# A nanobody against a recombinase catalytic domain

The starting design was a 117-residue nanobody (VHH) modelled against a resolvase/invertase-type recombinase catalytic domain-containing protein from Bacillota. All structures and binding outcomes here were computed, and none was measured in an assay.

Target sequence: MRRKKKTIECIEYLSVSAPLDKVDRLEDKQSKYIHEYVKNKEYMIVGTERRHGFSQNDVDRQWHQIVDKIKKKQVDGVIVANMSVITDNLIDAFVKIAQVQAAGGIIVTVDDGRLAMQLRGF

Starting nanobody: QLQLVESGGGLVQAGGSMRLSCAASGSISRDAFGWHRQAPGKQRELVAAILGTSTDYDDSVKGRFTISRDNTKNTVYLQMNSLKVEDTAVYYCARFATIRGIILIYWGQGTQVTVSS

Structure prediction before any mutation:
């Protein structure tokens, strides 16, 4: 079924830098932040992926899976709070953004109006 | 429509230096930029990136290449020193802009850099 939509269907990706015993609660808080952002916008959150304090290799695998869903037209994009939730270095951030664009999707940051990152964690 | 125009490429002897320029439309102060290169038969690779005052480099160019920006001229530069034959490629400027929360990537048309031995 082909449809023209005004709603952009996105997966939210949640990741915080926090002690393991606080990660899930802080990711829930990040999800609420993202949901408040989309309330009066053209985005709809249709899925959630969480880092759960896992390694960067696991983040890379999760990101690849999201990109594959975008390639398959299962979702239109991905929403993150800011770029630092994806990666701690600038080149890897650009690679990940480019992967979403190459798959035909969009990437949305809730910290609107800036590419605010913790750029020197490497 | 954000426009990017690369310039400064050409032929250079190994061990030499070259500076590439990327002229951008509109204010660049809030955007990130990257220099990518693509050699024949290879995938395009990001070699240098800048956001604000922060920079990052691929290991293959670290110490030889310097990315910089001039916000008053809306221009991003790549200073390439100690050039090697393996640096031969088409170099592309990429602009990462956020428009209403969405990150968009704009590409230039590229400039050829050829390093002769």
């Amino acid at each position: 079924m082909r449809r023209k939509k005004k709603t952009i269907e996105c997966i939210e990706y949640l990741s915080v830098s926090a002690p393991l015993d606080k990660v899930d609660r802080l990711e829930d808080k990040q999800s609420k932040y993202i949901h408040e952002y989309v309330k009066n916008k053209e985005y709809m959150i249709v899925g959630t992926e969480r880092r759960h304090g896992f390694s960067q290799n696991d983040v890379d695998r999760q990101w690849h899976q999201i990109v594959d869903k975008i390639k398959k037209k299962q979702v239109d994009g991905v929403i993150v709070a800011n770029m630092s939730v994806i990666t701690d270095n600038l080149i890897d951030a650009f690679v990940k953004i480019a992967q979403v664009q190459a798959a035909g999707g969009i990437i949305v940051t809730v910290d609107d109006g800036r590419l605010a990152m913790q750029l020197r964690g490497f | 429509q954000l426009q990017l125009v690369e310039s400064g490429g050409g032929l250079v002897q190994a061990g030499g230096s070259m500076r590439l320029s990327c002229a951008a439309s509109g204010s660049i102060s809030r955007d990130a930029f990257g220099w990518h290169r693509q050699a024949p038969g290879k995938q395009r690779e990001l070699v240098a990136a800048i956001l604000g005052t922060s920079t990052d480099y691929d290991d293959s160019v670290k110490g030889r290449f310097t990315i910089s920006r001039d916000n008053t001229k809306n221009t991003v530069y790549l200073q390439m020193n100690s050039l090697k034959v393996e640096d031969t490629a088409v170099y592309y400027c990429a602009r990462f802009a956020t428009i209403r929360g969405i990150i968009l990537i704009y590409w230039g048309q590229g400039t050829q850099v050829t390093v002769s031995s």

Numbering is sequential along each chain and follows no antibody scheme.

Binder A32 in CDR1, framework L46, and A49, L51 and D56 in CDR2 gathered around target L90, I91 and F94. In CDR3, F96 and I105 lay against the helix bearing target I97, while G101 and I103 paired backbone to backbone with target strand residues T109 and I107. Each mutant was built on and compared with the reference, the best design so far.

## The CDR1 side and the CDR2 face

The first mutant combined G34R and T98S. Binder G34 had grazed target F94, and T98 had lightly touched target T109, G113 and L115. The variant behaved in the prediction as a severely compromised binder and was dropped. No reliable pose emerged. Arginine may have crowded target F94, but neither edit was tested alone.

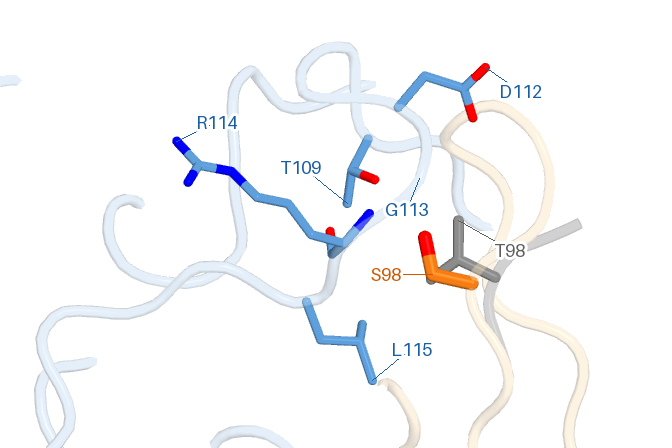
T98S laid onto the reference pose near target T109, G113 and L115, with the old side chain gray, the new one orange and target residues blue. Only one of the repeated predictions is pictured each time, with dashes for its possible hydrogen bonds; the discussion ignores those that don't recur across predictions.

R30Q and L51Y replaced an arginine that brushed target D112 and R114 and a leucine resting on target L90 and L115. The binder carrying them roughly matched the reference in predicted binding and was not kept. Q30 packed against and hydrogen-bonded to target R114, Y51 added target M117 to the leucine's contacts, and binder D56 gained a hydrogen bond to target N89. The added contacts brought no evident benefit.

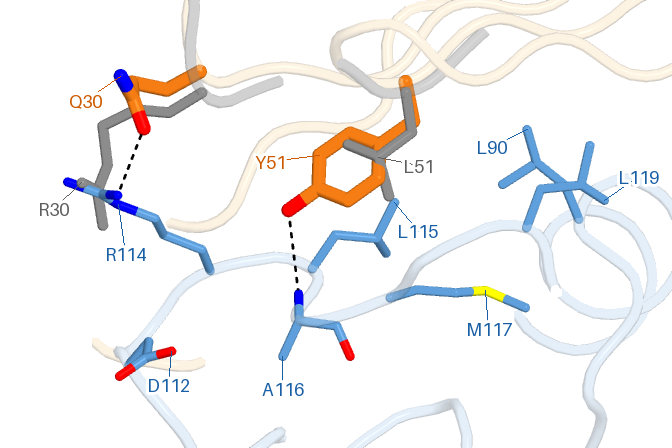
L51Y and R30Q with target L90, D112, R114, L115 and M117.

D56V and I105N came next. Binder D56 had lain against target L90 and I91, and I105 against target I97, A98 and Q101, with its backbone hydrogen-bonded to the last. After these edits, the binder showed a large loss in predicted affinity and could not be placed reliably. A polar asparagine plausibly suited that largely nonpolar patch poorly, though D56V may have contributed.

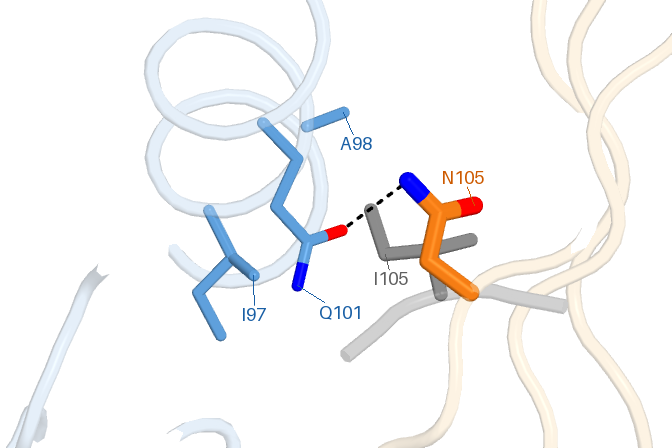
I105N with target I97, A98 and Q101.

## The CDR3 strand and the CDR2 rim

I103L changed a residue nestled among target M83, I97, I107, T109 and L115. The modelled interface was plausibly less stable than in the reference, and its geometry was uncertain. Since leucine matches isoleucine in size and is similarly hydrophobic, side-chain shape probably mattered here.

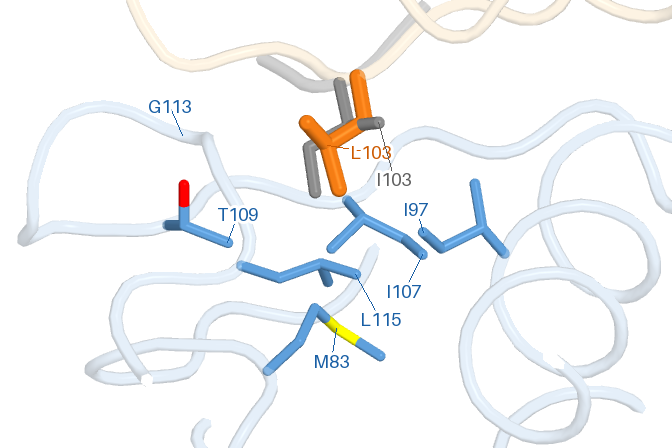
I103L among target M83, I97, I107, T109 and L115.

L51M was paired with G101Y. Binder L51 had contacted target L90 and L115, while the G101 backbone had hydrogen-bonded to target T109 and D112. In this mutant, predicted recognition of the target was poorer than in the reference. No dependable pose showed why, but replacing a flexible glycine may have strained the backbone pairing.

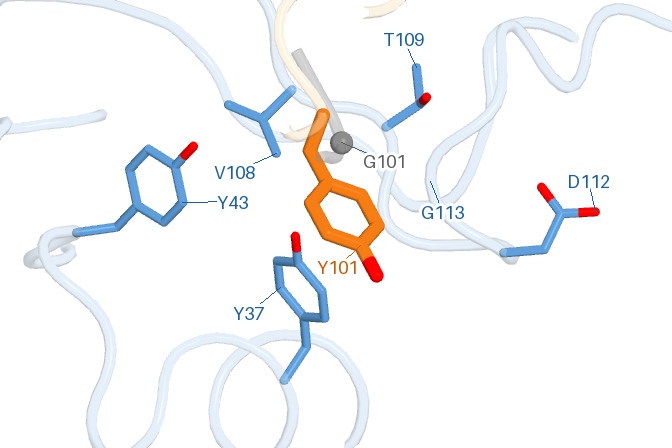
G101Y with target Y37, Y43, T109 and D112.

D56E and T98M lengthened the side chain against target L90 and I91 and the one skimming target T109, G113 and L115. Together they sharply compromised predicted affinity, leaving the binding mode unresolved. Either site may have lacked room for a longer residue.

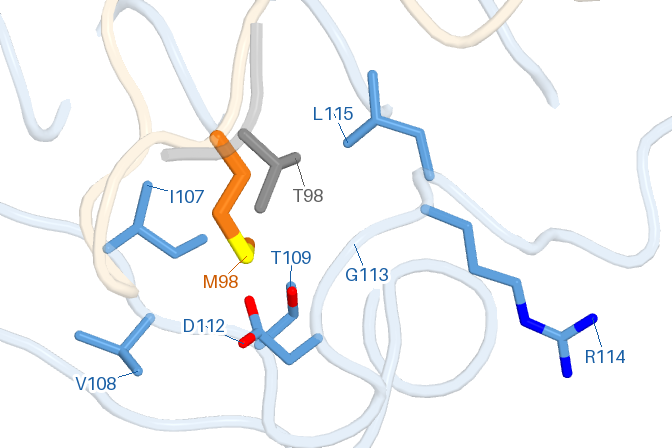
T98M laid onto the reference pose near target T109, G113 and L115.

S54F altered a CDR2 serine that only just reached target L90. The variant behaved as a much weaker binder in the prediction, with no trustworthy placement. This lone edit suggested that the rim tolerated a rigid aromatic ring poorly, despite the nearby leucine.

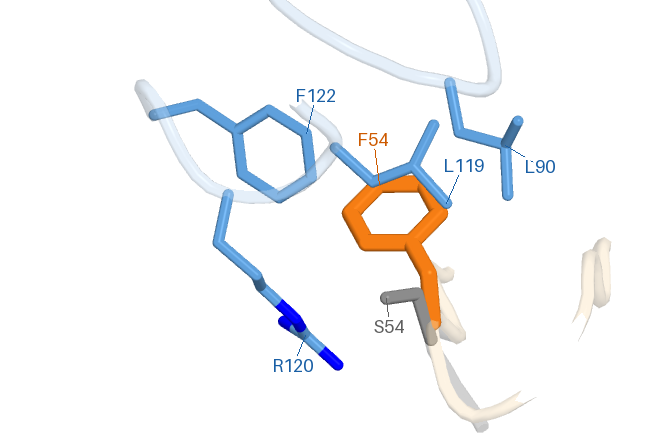
S54F laid onto the reference pose near target L90, L119, R120 and F122.

R30G and S54W changed residues in marginal contact, the former with target D112 and R114 and the latter with target L90. The binder carrying both was predicted to underperform the reference, and its pose was uncertain. This fitted a poor tolerance for rings at binder position 54, although glycine could also have loosened CDR1.

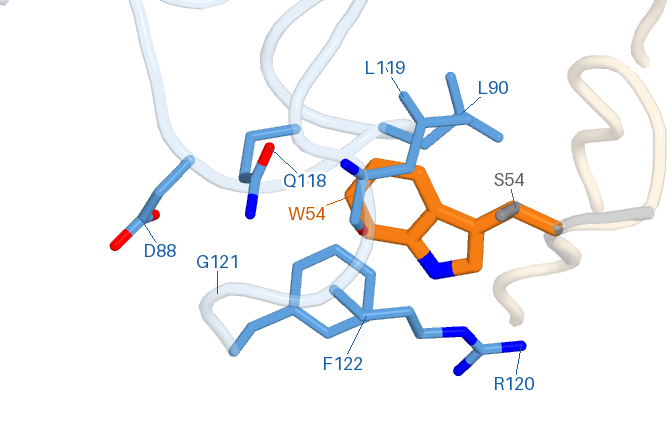
S54W laid onto the reference pose near target D88, L90, L119 and F122.

I102V and I103F changed CDR3 neighbours: I102 had leaned on target I106, and I103 had occupied the site around target M83, I97 and I107. After these edits, computed affinity fell below that of the reference. No reliable contacts could be read, but phenylalanine may have fitted that site less well than isoleucine.

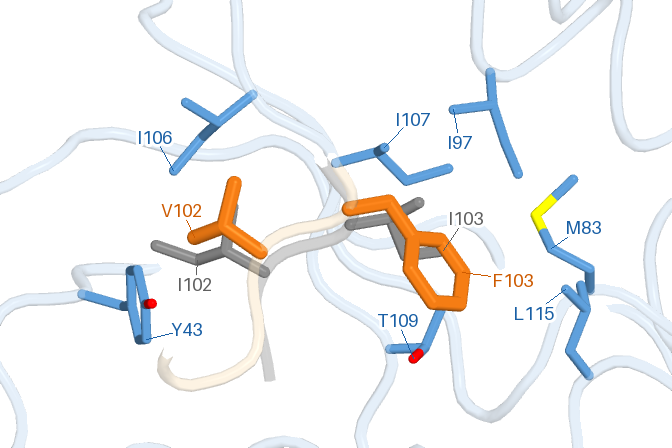
I103F and I102V with target M83, I97, I106 and I107.

T98P and G101S replaced the threonine at the edge of target T109, G113 and L115 and the glycine bonded to target T109 and D112. The predicted interface was plausibly less stable, with no well-defined pose. Both edits restrict backbone freedom and may have distorted CDR3. The starting design remained the reference.

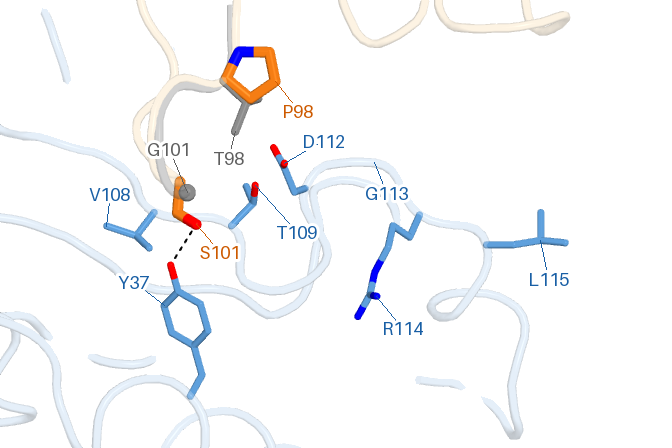
G101S and T98P with target T109, D112, G113 and L115.

I102A and I103W replaced the isoleucines lying on target I106 and in the site around target I97 and I107. In this mutant, predicted recognition improved, and it became the reference. A102 only brushed target Y43, I106, I107 and V108. W103 kept the backbone pairing with target I107, packed against target I97, I107, T109 and G113, and added a hydrogen bond to T109. The backbone of binder R100 also gained a bond to target Y37. Tryptophan's broad ring and hydrogen-bond donor may have supplied what leucine and phenylalanine could not, although the smaller neighbour may share the credit.

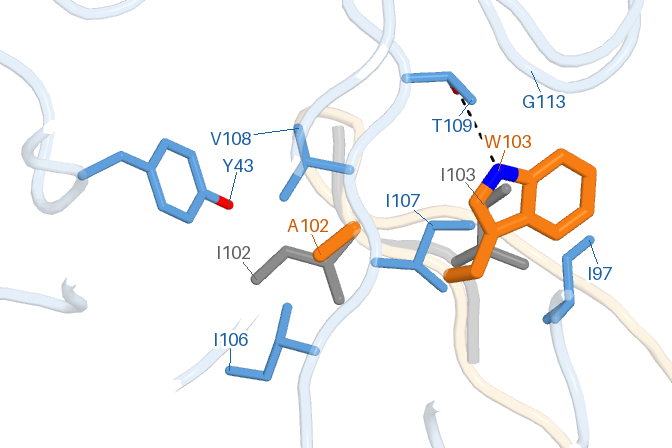
I103W and I102A with target Y43, I97, I106, I107 and T109.

## The polar edges

R30Y was combined with R100S. In the new reference, binder R30 grazed target L115, while R100 formed a salt bridge with target E42 and backbone hydrogen bonds to target Y37 and Y43. The edits severely compromised predicted affinity and were dropped. The pose shifted, Y30 made no lasting contact, and S100 kept only the bond to target Y37. Losing the salt bridge was a plausible cause, though not an isolated one.

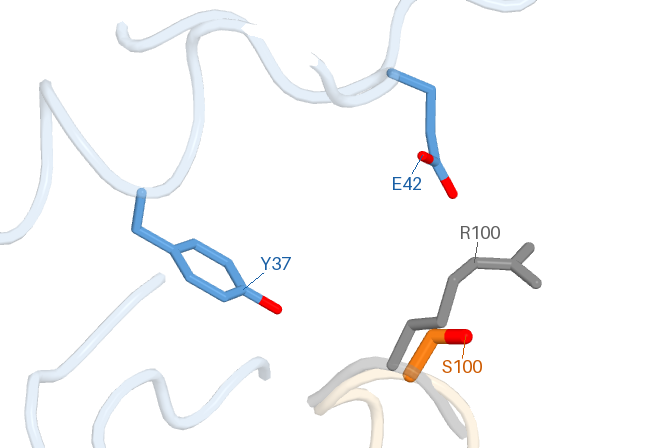
R100S with target Y37 and E42.

S29I and S54K changed a serine with no steady target contact and another that skimmed target L90. The variant behaved as an improved binder in the prediction, and both edits were carried forward. I29 still made no steady contact, whereas K54 packed against target L90 and hydrogen-bonded to the backbone of target D88. Binder D56 traded packing on target I91 for N89, and the W103 backbone gained a bond to target Q101. Lysine's flexible stem and donor tip probably suited this rim better than a ring, though an indirect effect of S29I remained possible.

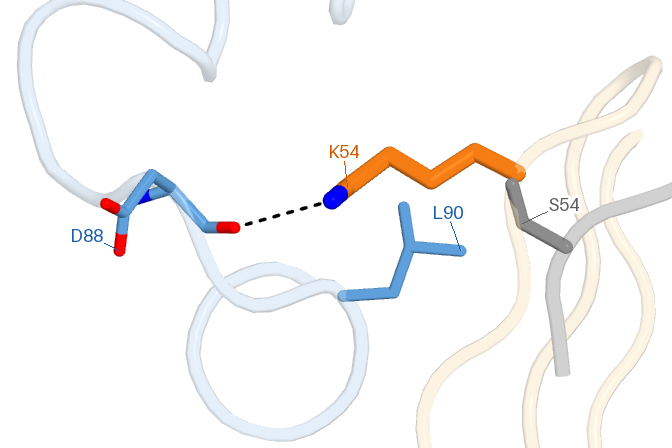
S54K with target D88 and L90.

## The helix face and its flanking loops

F96A removed a binder ring that had rested on target F94 and I97. The binder carrying it outperformed the reference in predicted binding and took its place. A96 still touched target F94. Binder I105 gained packing on target F94 and lost it on Q101, while W103 lost its backbone bond to target Q101 and its packing on target I107. These contacts did not readily explain the gain; the ring may have been crowding the helix.

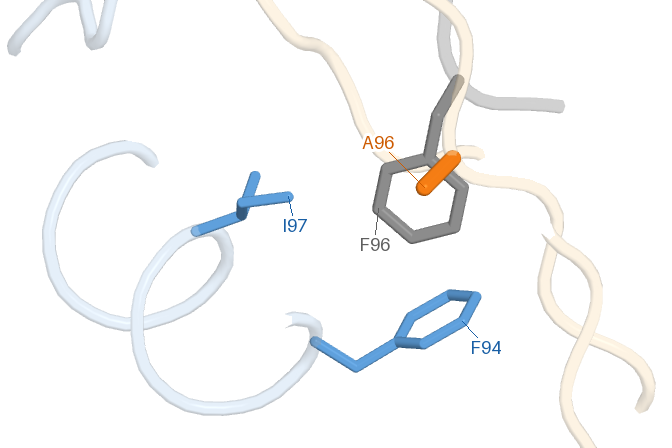
F96A with target F94 and I97.

L51S and K54E changed residues that both lay against target L90, with K54 also bonded to the target D88 backbone. After these edits, the binder showed a large loss in expected affinity, and the reference stood. S51 still contacted target L90 and bonded to the backbone of target L115, but E54 left its former partners for target A116. Glutamate cannot donate lysine's hydrogen bond and may have been repelled by target D88. The lost nonpolar bulk at binder position 51 could also have mattered.

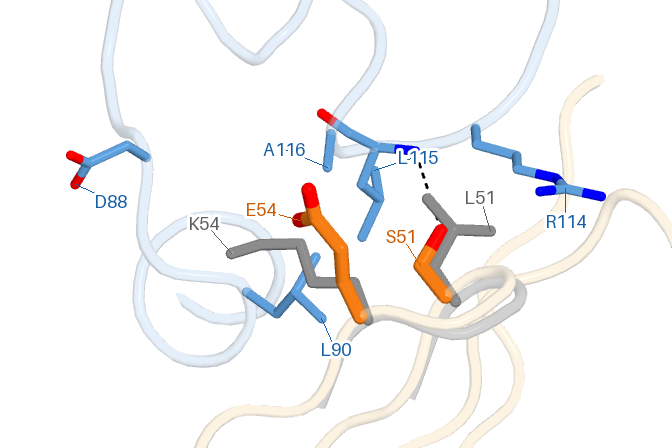
L51S and K54E with target D88, L90, L115 and A116.

I50L and G101L replaced an isoleucine that grazed target L90 and the glycine paired with the target T109 backbone. The modelled interface was plausibly far less stable than in the reference. L50 kept its faint contact, while L101 lay against target Y37 and K41 without the backbone pairing. That loss was the likelier cause, consistent with the other mutants at position 101.

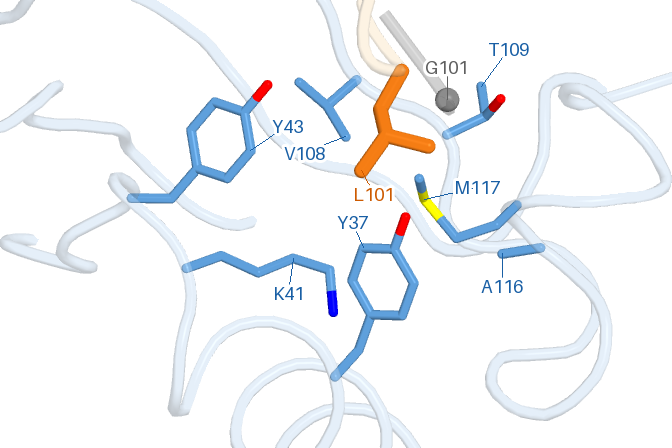
G101L with target Y37, K41 and T109.

## The whole interface

The best design carried S29I, S54K, F96A, I102A and I103W. It was predicted to bind far better than the start, with a confidently modelled interface.

Final nanobody: QLQLVESGGGLVQAGGSMRLSCAASGSIIRDAFGWHRQAPGKQRELVAAILGTKTDYDDSVKGRFTISRDNTKNTVYLQMNSLKVEDTAVYYCARAATIRGAWLIYWGQGTQVTVSS

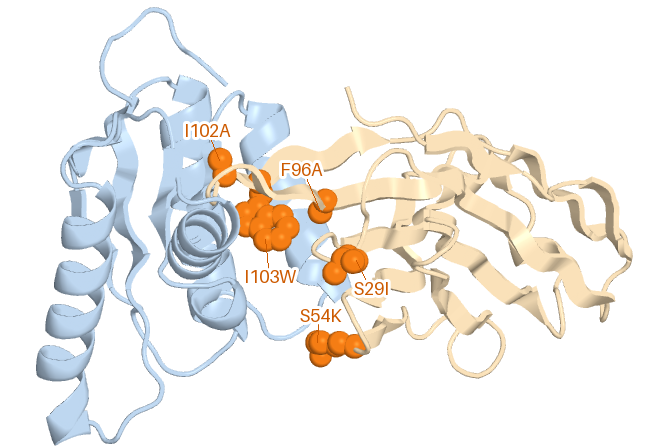
The final complex, with the target pale blue, the binder pale orange and side chains that differ from the start as orange spheres.

The predictions favored nonpolar cover for target L90, I91, F94, I97 and A98, supplied by binder A32, L46, A49, L51 and I105, with alanine preferred to phenylalanine at 96. Along the target strand, they favored backbone pairing through binder G101 and W103, with the tryptophan also bonding to target T109 and sitting beside a small residue at 102. At the edges, they favored lysine at binder 54, reaching the target D88 backbone, and retention of binder D56 and R100.

Single edits argued against phenylalanine at binder 54 and leucine at 103. Paired edits argued, less directly, against replacing G101 or D56, and against arginine at 34, tryptophan or glutamate at 54, serine at 51 or 100, phenylalanine at 103 and asparagine at 105. Overall, predicted binding appeared to depend more on side-chain fit and intact backbone pairing than on added contacts.